# Side-chain requirements of a minibinder against SmtB

The starting design was a helical minibinder of 66 residues, modelled against the bacterial HTH-type transcriptional repressor SmtB. No binding was measured; all structures and outcomes came from structure prediction.

Target sequence: MAKRSPSKTCDSTPVKLTADPTAETFAKLAWAIAHPARVQIVRLLIGRKACICGEIVDCLPLAQSTVSQHLKILKESGLIQGEVDGPKVCYCINSDKLEQLKTLVAGL

Starting design: SIARRILDILIDEGEEEAMKALKEFLKERGFTDDEEEAGNYAYGMLFVITEAYKEEYEEKKKEKNG

Here is the predicted structure of the unmutated complex.
């Protein structure tokens, strides 16, 4: 009578983790803002209501290359937008993404 | 919600206590086991909570004052 043993070591019920873009969006945005320097950059952009071109490094106690890496992370997450303006790149807050992040955190 | 609980702690007990509670939440939910990462996530999330509830925070301060 021991001919059919359970071969499964865990639940075989399908896991519905795929195709959950809300969870992916939250993780991406939460990670992007999970650094004091990146919080400071976002705070500067919110307070100015306007784009900031180049001068962000002057407001931070960090090397320019380090600030550029933080800006790239924020841009890749969608939380900020970068536009080329002649020899400079200007950065603006993405209001839609910021509101989305606020809503996701508020719903925790 | 956790966000509202953190806001209440921030108003009643201050930023340091809100940070401690948020770090504990993050570790409990498995966001990270590393203390430094928990601090970074908590720092960012506390900022977002204060921005999301800025008007409610100001209203609750008025009620508390009188």
């Amino acid at each position: 009578m021991a001919k059919r043993s359970p071969s499964k070591t865990c639940d075989s019920t399908p896991v519905k983790l795929t195709a959950d873009p809300t969870a992916e969006t939250f993780a991406k945005l939460a990670w992007a803002i999970a650094h004091p320097a990146r919080v400071q950059i976002v705070r500067l952009l919110i307070g100015r209501k306007a784009c900031i071109c180049g001068e962000i490094v002057d407001c931070l106690p960090l090397a320019q290359s380090t600030v550029s890496q933080h800006l790239k992370i924020l841009k890749e997450s969608g939380l900020i937008q970068g536009e080329v303006d002649g020899p400079k790149v200007c950065y603006c807050i993405n209001s839609d993404k910021l509101e989305q992040l606020k809503t996701l955190v508020a719903g925790l | 919600s956790i966000a509202r609980r953190i806001l209440d702690i921030l108003i009643d007990e201050g930023e340091e206590e809100a940070m401690k509670a948020l770090k504990e939440f993050l570790k409990e939910r498995g966001f990270t086991d590393d203390e430094e990462e928990a601090g970074n996530y908590a720092y960012g999330m506390l900022f977002v909570i204060t921005e999301a509830y800025k008007e409610e925070y100001e209203e609750k301060k008025k009620e508390k004052n009188g």

The binder's third helix supplied most of the interface. Its Asn40, Tyr41, Tyr43, Met45 and Phe47 lay against a largely nonpolar target surface between Phe26 and Arg43, while Val48, Ile49 and Ala52 met target Leu101, Lys102 and Val105. Binder Ile2, Ala3 and Tyr53 covered the target's C-terminal end, and binder Phe31 touched target Phe26.

All mutations were in the binder. Each round modified the current lead, initially the starting design, and only improvements were carried forward.

## Round 1

Ile2Met and Tyr53Phe altered residues resting on target Leu108 and Ala106, respectively, while Glu24Lys lay outside the interface. Predicted affinity was essentially unchanged. Both contacts persisted, suggesting that similar hydrophobic side chains could serve there, and binder Phe47 additionally reached target Ile33.

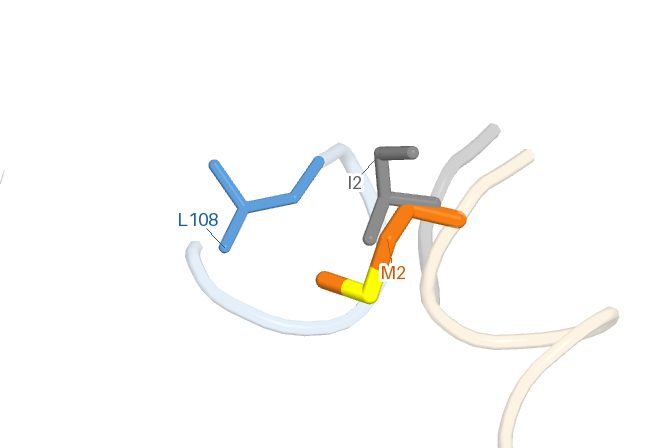
Ile2Met beside target Leu108, with the old side chain gray, the new one orange and the target blue. Throughout, dashed lines are the polar contacts of just the one model drawn; the discussion ignores those that don't recur across predictions.

## Round 2

Phe47Arg, Val48Leu and Ala52Glu all fell in the third helix. Phe47 had lain against target Val39, Val42 and Arg43, Val48 against Leu101, Lys102 and Val105, and Ala52 against Lys102. The variant was predicted to impair binding severely and could not be placed reliably. Arginine plausibly suited neither the target's valines nor its positive Arg43.

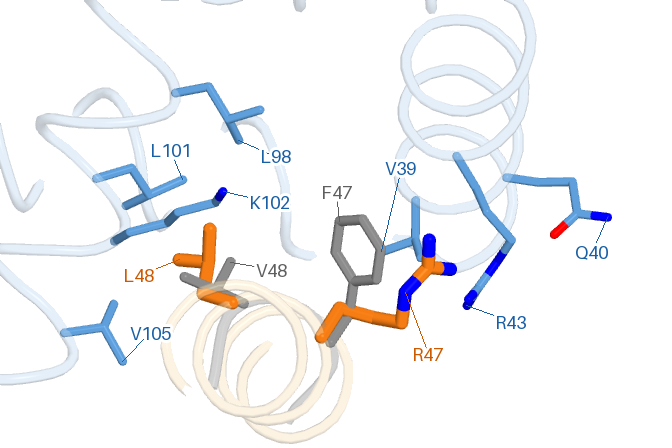
Val48Leu and Phe47Arg overlaid on the earlier pose, near target Val39, Arg43, Leu101 and Val105.

## Round 3

Phe25Met, Tyr41Phe, Phe47Asn and Ala52Pro were combined. Phe25 had grazed target Leu108, Tyr41 had covered target Ala30, Trp31 and Ala34, and the others held the contacts just described. Predicted affinity fell sharply, leaving no dependable pose. Asparagine offers little nonpolar surface and proline disrupts helices, so either could have contributed.

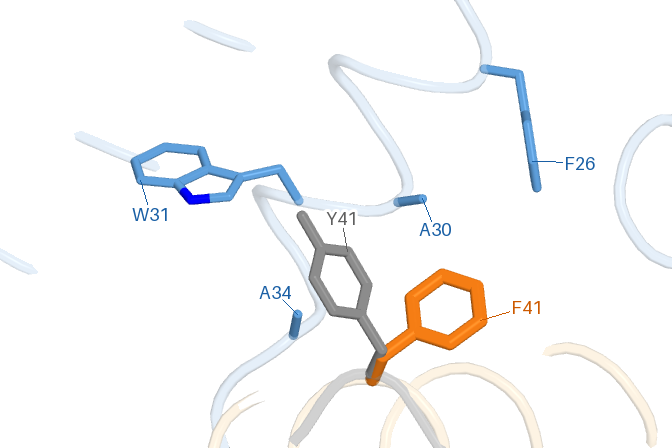
Tyr41Phe overlaid on the earlier pose, near target Ala30, Trp31 and Ala34.

## Round 4

Ile2Leu, Tyr41Asp, Phe47Glu and Ala52Ile replaced residues touching target Leu108, Trp31, Val42 and Lys102, respectively. The set was expected to reduce affinity greatly, and its placement was uncertain. Exchanging two aromatic rings for carboxylates, which are costly to bury, was a likely cause.

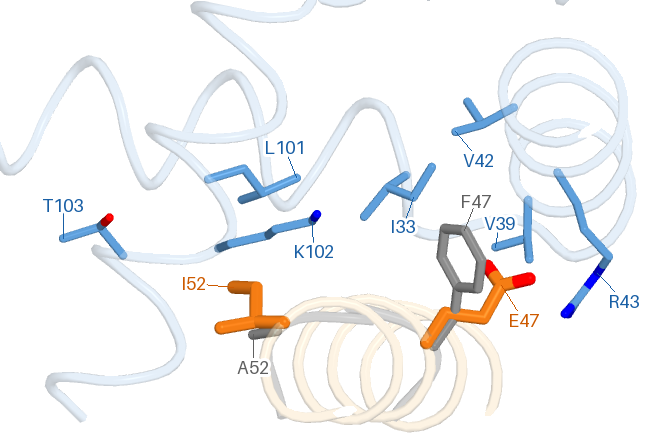
Phe47Glu and Ala52Ile overlaid on the earlier pose, near target Val39, Val42, Arg43 and Lys102.

## Round 5

Asn40Tyr, Tyr43Trp, Gly44Val and Phe47Asp ran along one helical face. Asn40 had touched target Ala34, Tyr43 Pro36 and Val39, and Phe47 its valine patch; Gly44 had brushed target Ile33 and Val39. Predicted affinity fell steeply, and no convincing complex emerged. Crowding by the larger residues and the charge at position 47 were both possible explanations.

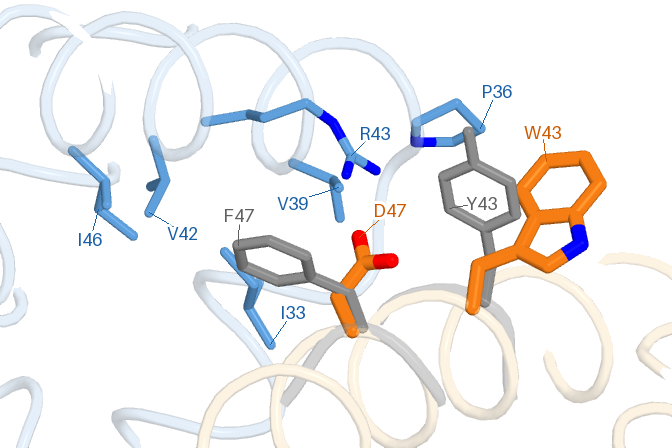
Phe47Asp and Tyr43Trp overlaid on the earlier pose, near target Pro36, Val39, Val42 and Arg43.

## Round 6

Ala3Ser, Gly44Asp and Ala52Trp enlarged small residues facing target Ala106, Ile33 and Lys102, respectively. Together they were predicted to impair binding greatly, with no reliable pose. Since the binder's aromatics were intact, the result suggested that close approach to the target left little room at one or more of these positions.

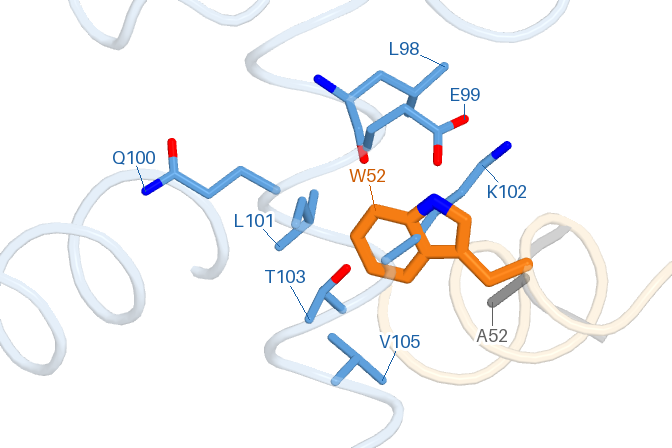
Ala52Trp overlaid on the earlier pose, near target Leu98, Lys102 and Val105.

## Round 7

Phe25Asn removed a marginal contact with target Leu108, while Tyr41His, Tyr43Ser and Phe47Val replaced the rings covering the target from Ala30 to Arg43. A large fall in predicted affinity followed, and the binder's position was unresolved. The smaller side chains probably buried too little of this surface.

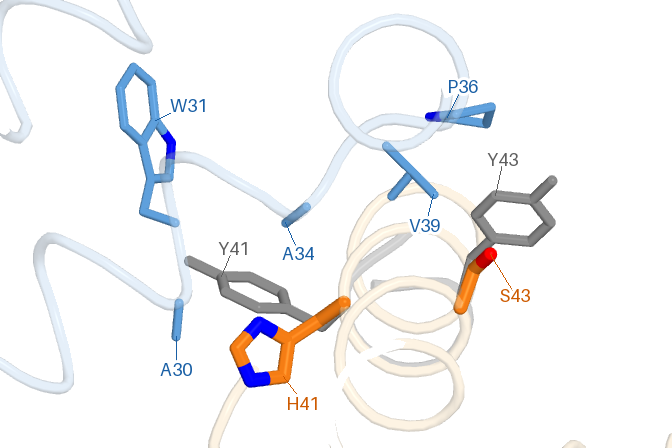
Tyr41His and Tyr43Ser overlaid on the earlier pose, near target Trp31, Ala34, Pro36 and Val39.

## Round 8

Ser1Asn changed a residue skimming target Ala106 and Leu108, Tyr41Phe the ring on Ala30, Trp31 and Ala34, and Tyr53Glu the ring on Ala106. The combination was expected to reduce affinity. Asn1 hydrogen-bonded to the backbone of target Ala106, but Glu53 hardly reached that residue, and Phe41 kept only target Ala34. Lost packing apparently outweighed the new bond.

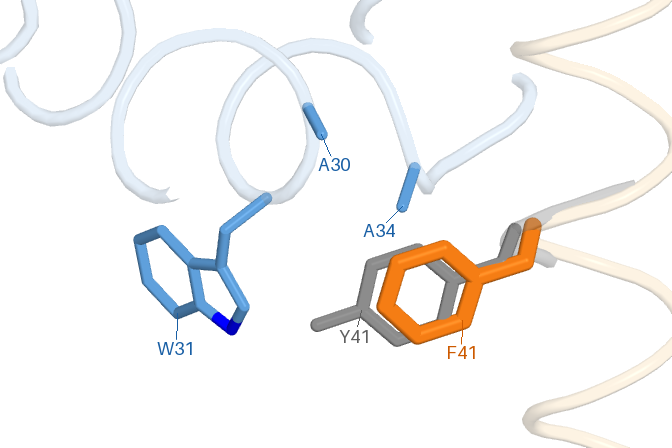
Tyr41Phe beside target Ala30, Trp31 and Ala34.

## Round 9

Ala3Gly and Tyr53Phe, both at target Ala106, accompanied Asn40Asp at target Ala34 and Phe47Pro at the valine patch. Predicted affinity fell drastically, without a credible pose. Proline was the leading suspect, since it would remove the ring and distort the main binding helix.

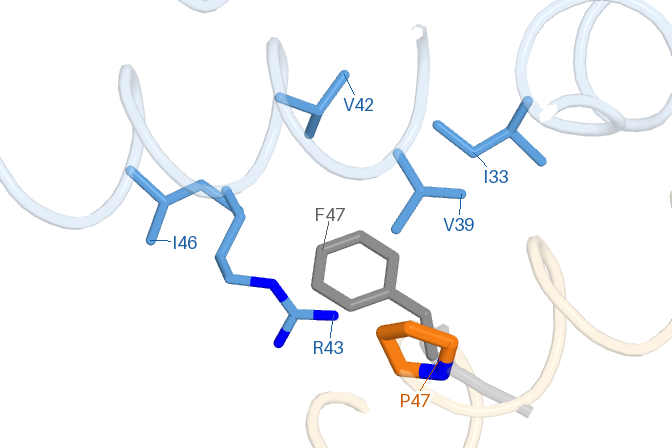
Phe47Pro overlaid on the earlier pose, near target Val39, Val42 and Arg43.

## Round 10

Ser1Leu altered the light contact with the target's C-terminus, Asn40Ala the contact with Ala34, and Val48Ile that with Leu101, Lys102 and Val105. Predicted affinity held level. Leu1 settled against target Gly107 and Leu108, Ala40 retained Ala34, and Ile48 added target Ile33. These nonpolar replacements seemed tolerated, but the extra contacts brought no net benefit.

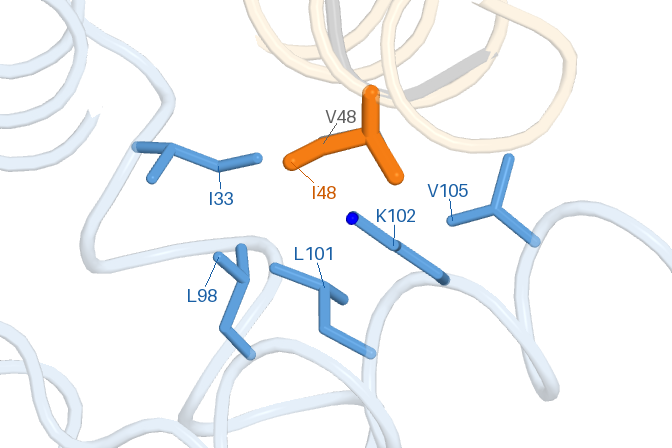
Val48Ile among target Ile33, Leu101, Lys102 and Val105.

## Round 11

Met45Leu and Tyr53Phe changed residues on target Phe26 and Ala106; Glu63Ala and Gly66Gln lay away from the interface. The variant was predicted to improve binding and became the current lead. Leu45 and Phe53 kept the same partners, so the contacts did not explain the gain. Leucine's lower flexibility may have helped, but no mutation was isolated.

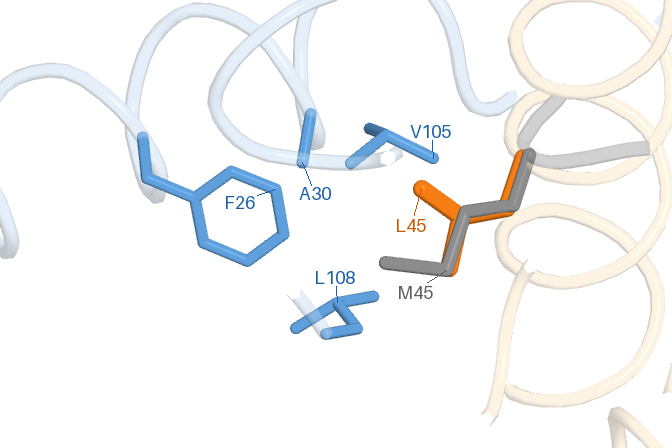
Met45Leu near target Phe26, Ala30, Val105 and Leu108.

## Round 12

Leu10Ala, Arg29Gln and Gly39Phe replaced residues with no persistent target contact. Predicted affinity rose, and this variant took over as the current lead. Phe39 only brushed target Pro36, while binder Leu45 lost target Phe26. An effect on the binder's own fold was conceivable, as these contacts offered little explanation.

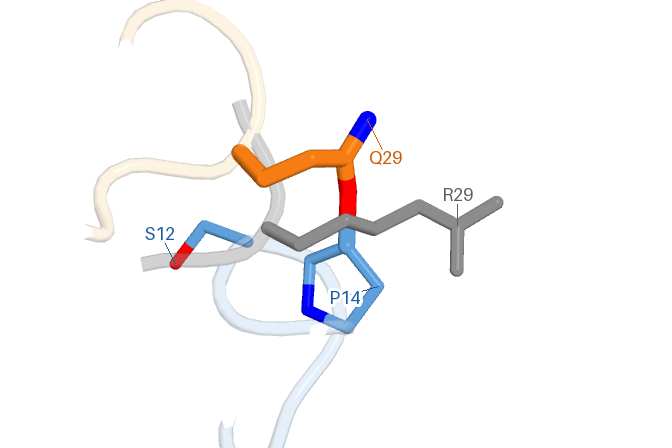
Arg29Gln near target Ser12 and Pro14.

## Round 13

Asn40Phe, Tyr43Phe and Phe47His were tested next. In the current lead, Asn40 touched target Ala34 and His35, Tyr43 touched Pro36 and Val39, and Phe47 touched Ile33, Val39, Val42 and Arg43. The mutations were expected to reduce affinity greatly, and no pose was trustworthy. Histidine may have been too polar for this patch, although the other changes could have contributed.

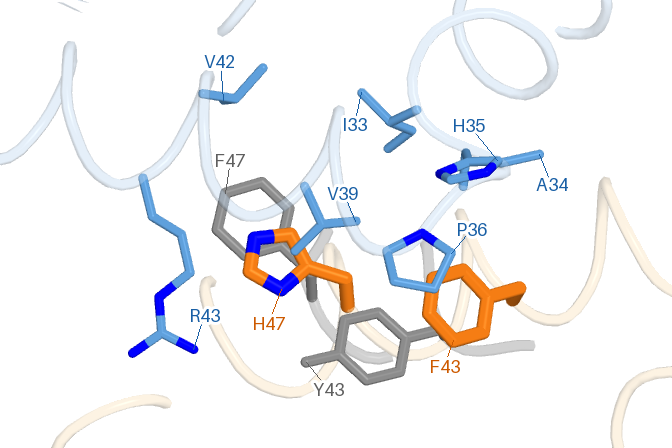
Phe47His and Tyr43Phe near target Ile33, Pro36, Val39, Val42 and Arg43.

## Round 14

Tyr41Asp replaced the ring on target Ala30, Trp31 and Ala34, while Gly44Ala and Ala52Gln enlarged residues near target Ile33 and Lys102. Binding was predicted to be severely impaired, and the complex was poorly defined. A charge on a nonpolar surface, crowding, or both could have been responsible.

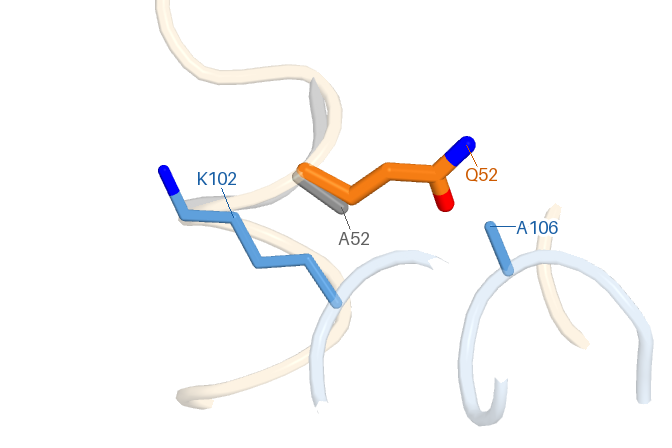
Ala52Gln overlaid on the earlier pose, near target Lys102 and Ala106.

## Round 15

Ile2Pro altered a residue that both rested on target Leu108 and shared a backbone hydrogen bond with it. It came with Ala3Val and Phe53Met, both at target Ala106, and Tyr41Leu at the Trp31 patch. Predicted affinity fell. Pro2, which has no amide hydrogen, lost the bond and most of its packing. Val3 shifted to target Leu108, Leu41 lost target Ala30, and Met53 made no lasting contact, suggesting several cumulative losses.

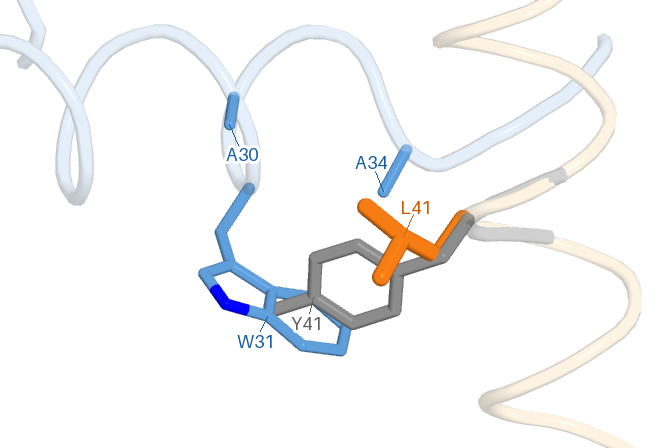
Tyr41Leu beside target Ala30, Trp31 and Ala34.

## Round 16

Ala3Pro, Tyr41Phe and Leu45Glu changed residues then touching target Ala106, the Trp31 patch and Val105, respectively; Lys54Arg lay outside the interface. The set was expected to reduce affinity sharply and gave no reliable placement. A carboxylate among hydrophobic target residues probably added to any cost of the other mutations.

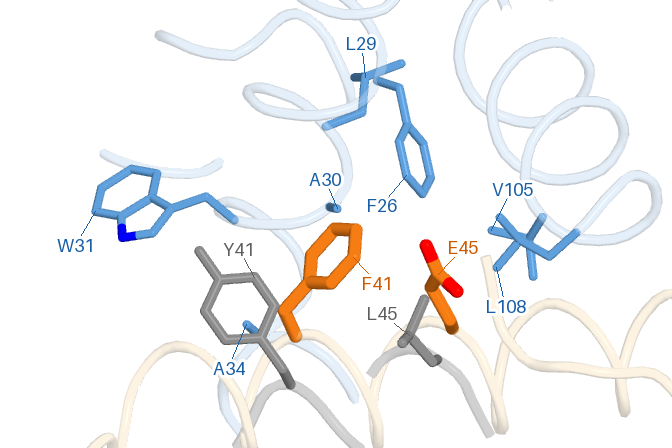
Tyr41Phe and Leu45Glu overlaid on the earlier pose, near target Phe26, Trp31, Val105 and Leu108.

## Round 17

Asp8Asn, Phe25Trp and Lys27Leu affected residues in the first two helices that had no stable target contact in the current lead. Predicted affinity stayed about the same. The replacements also remained clear of the target, which probably explained their tolerance.

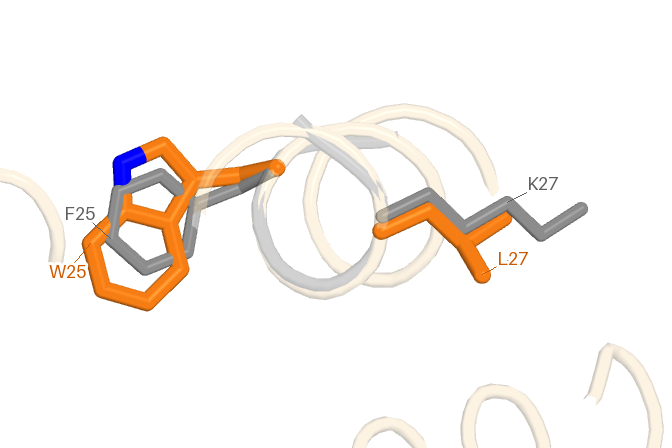
Phe25Trp and Lys27Leu, with no target residue close enough to be drawn.

## Round 18

Ala3Ile and Ile49Leu altered contacts with target Ala106 and Val105, while Phe31Glu changed a loop residue no longer engaging the target. The variant was predicted to impair binding. Ile3 moved onto target Val105 and Leu108, Leu49 scarcely reached Val105, and binder Ile2 lost its backbone hydrogen bond. Added bulk at position 3 may have displaced the binder's N-terminus.

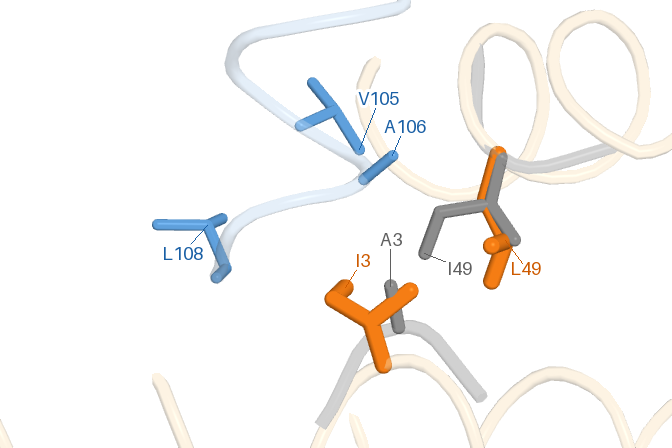
Ala3Ile and Ile49Leu beside target Val105, Ala106 and Leu108.

## Round 19

Ile2Met revisited the residue on target Leu108, alongside Phe31Met and Lys61Met outside the interface. Predicted affinity showed no appreciable change. Met2 preserved both the packing and the backbone hydrogen bond, consistent with the tolerance seen in round 1.

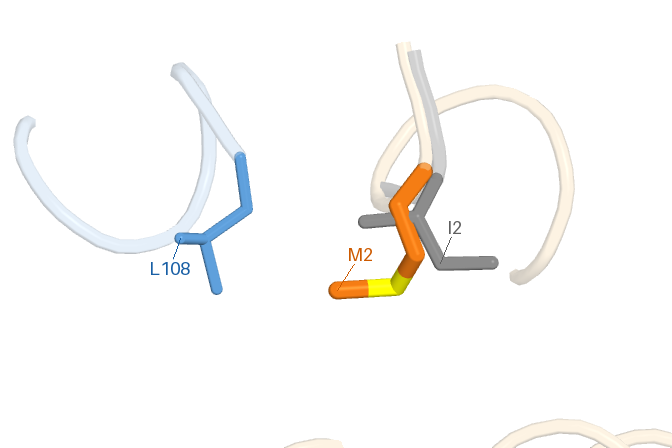
Ile2Met beside target Leu108.

## The final design and the preferences of SmtB

The best design came from round 12 and carried Leu10Ala, Arg29Gln, Gly39Phe, Met45Leu, Tyr53Phe, Glu63Ala and Gly66Gln. Its predicted affinity was far above that of the starting design, and its interface was modelled with confidence.

Final design: SIARRILDIAIDEGEEEAMKALKEFLKEQGFTDDEEEAFNYAYGLLFVITEAFKEEYEEKKKAKNQ

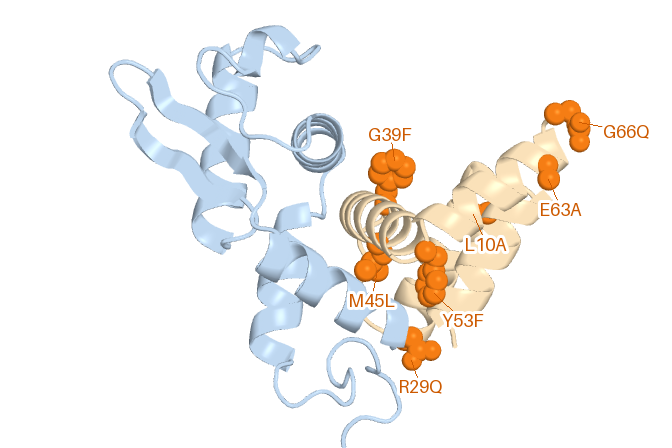
The final complex, with the target pale blue, the binder pale orange and side chains differing from the start as orange spheres.

Because mutations always came in groups, preferences at individual positions remained inferences. The predictions favored a hydrophobic third helix carrying Phe47 against target Ile33, Val39, Val42 and Arg43, Tyr41 across target Ala30, Trp31 and Ala34, and Tyr43 on target Pro36 and Val39. Every variant replacing one of these rings lost predicted affinity. Aliphatic residues suited the surface around target Val105: leucine at binder position 45, valine or isoleucine at 48, and isoleucine at 49.

At the target's C-terminus, the predictions favored an aromatic ring at binder position 53 and isoleucine or methionine at position 2, with its backbone hydrogen bond to target Leu108 preserved. They also favored keeping binder Ala3, Gly44 and Ala52 small. The changes to avoid were charged or polar replacements on the nonpolar patches, proline in the contacting helices, and added bulk where the two chains approached closely.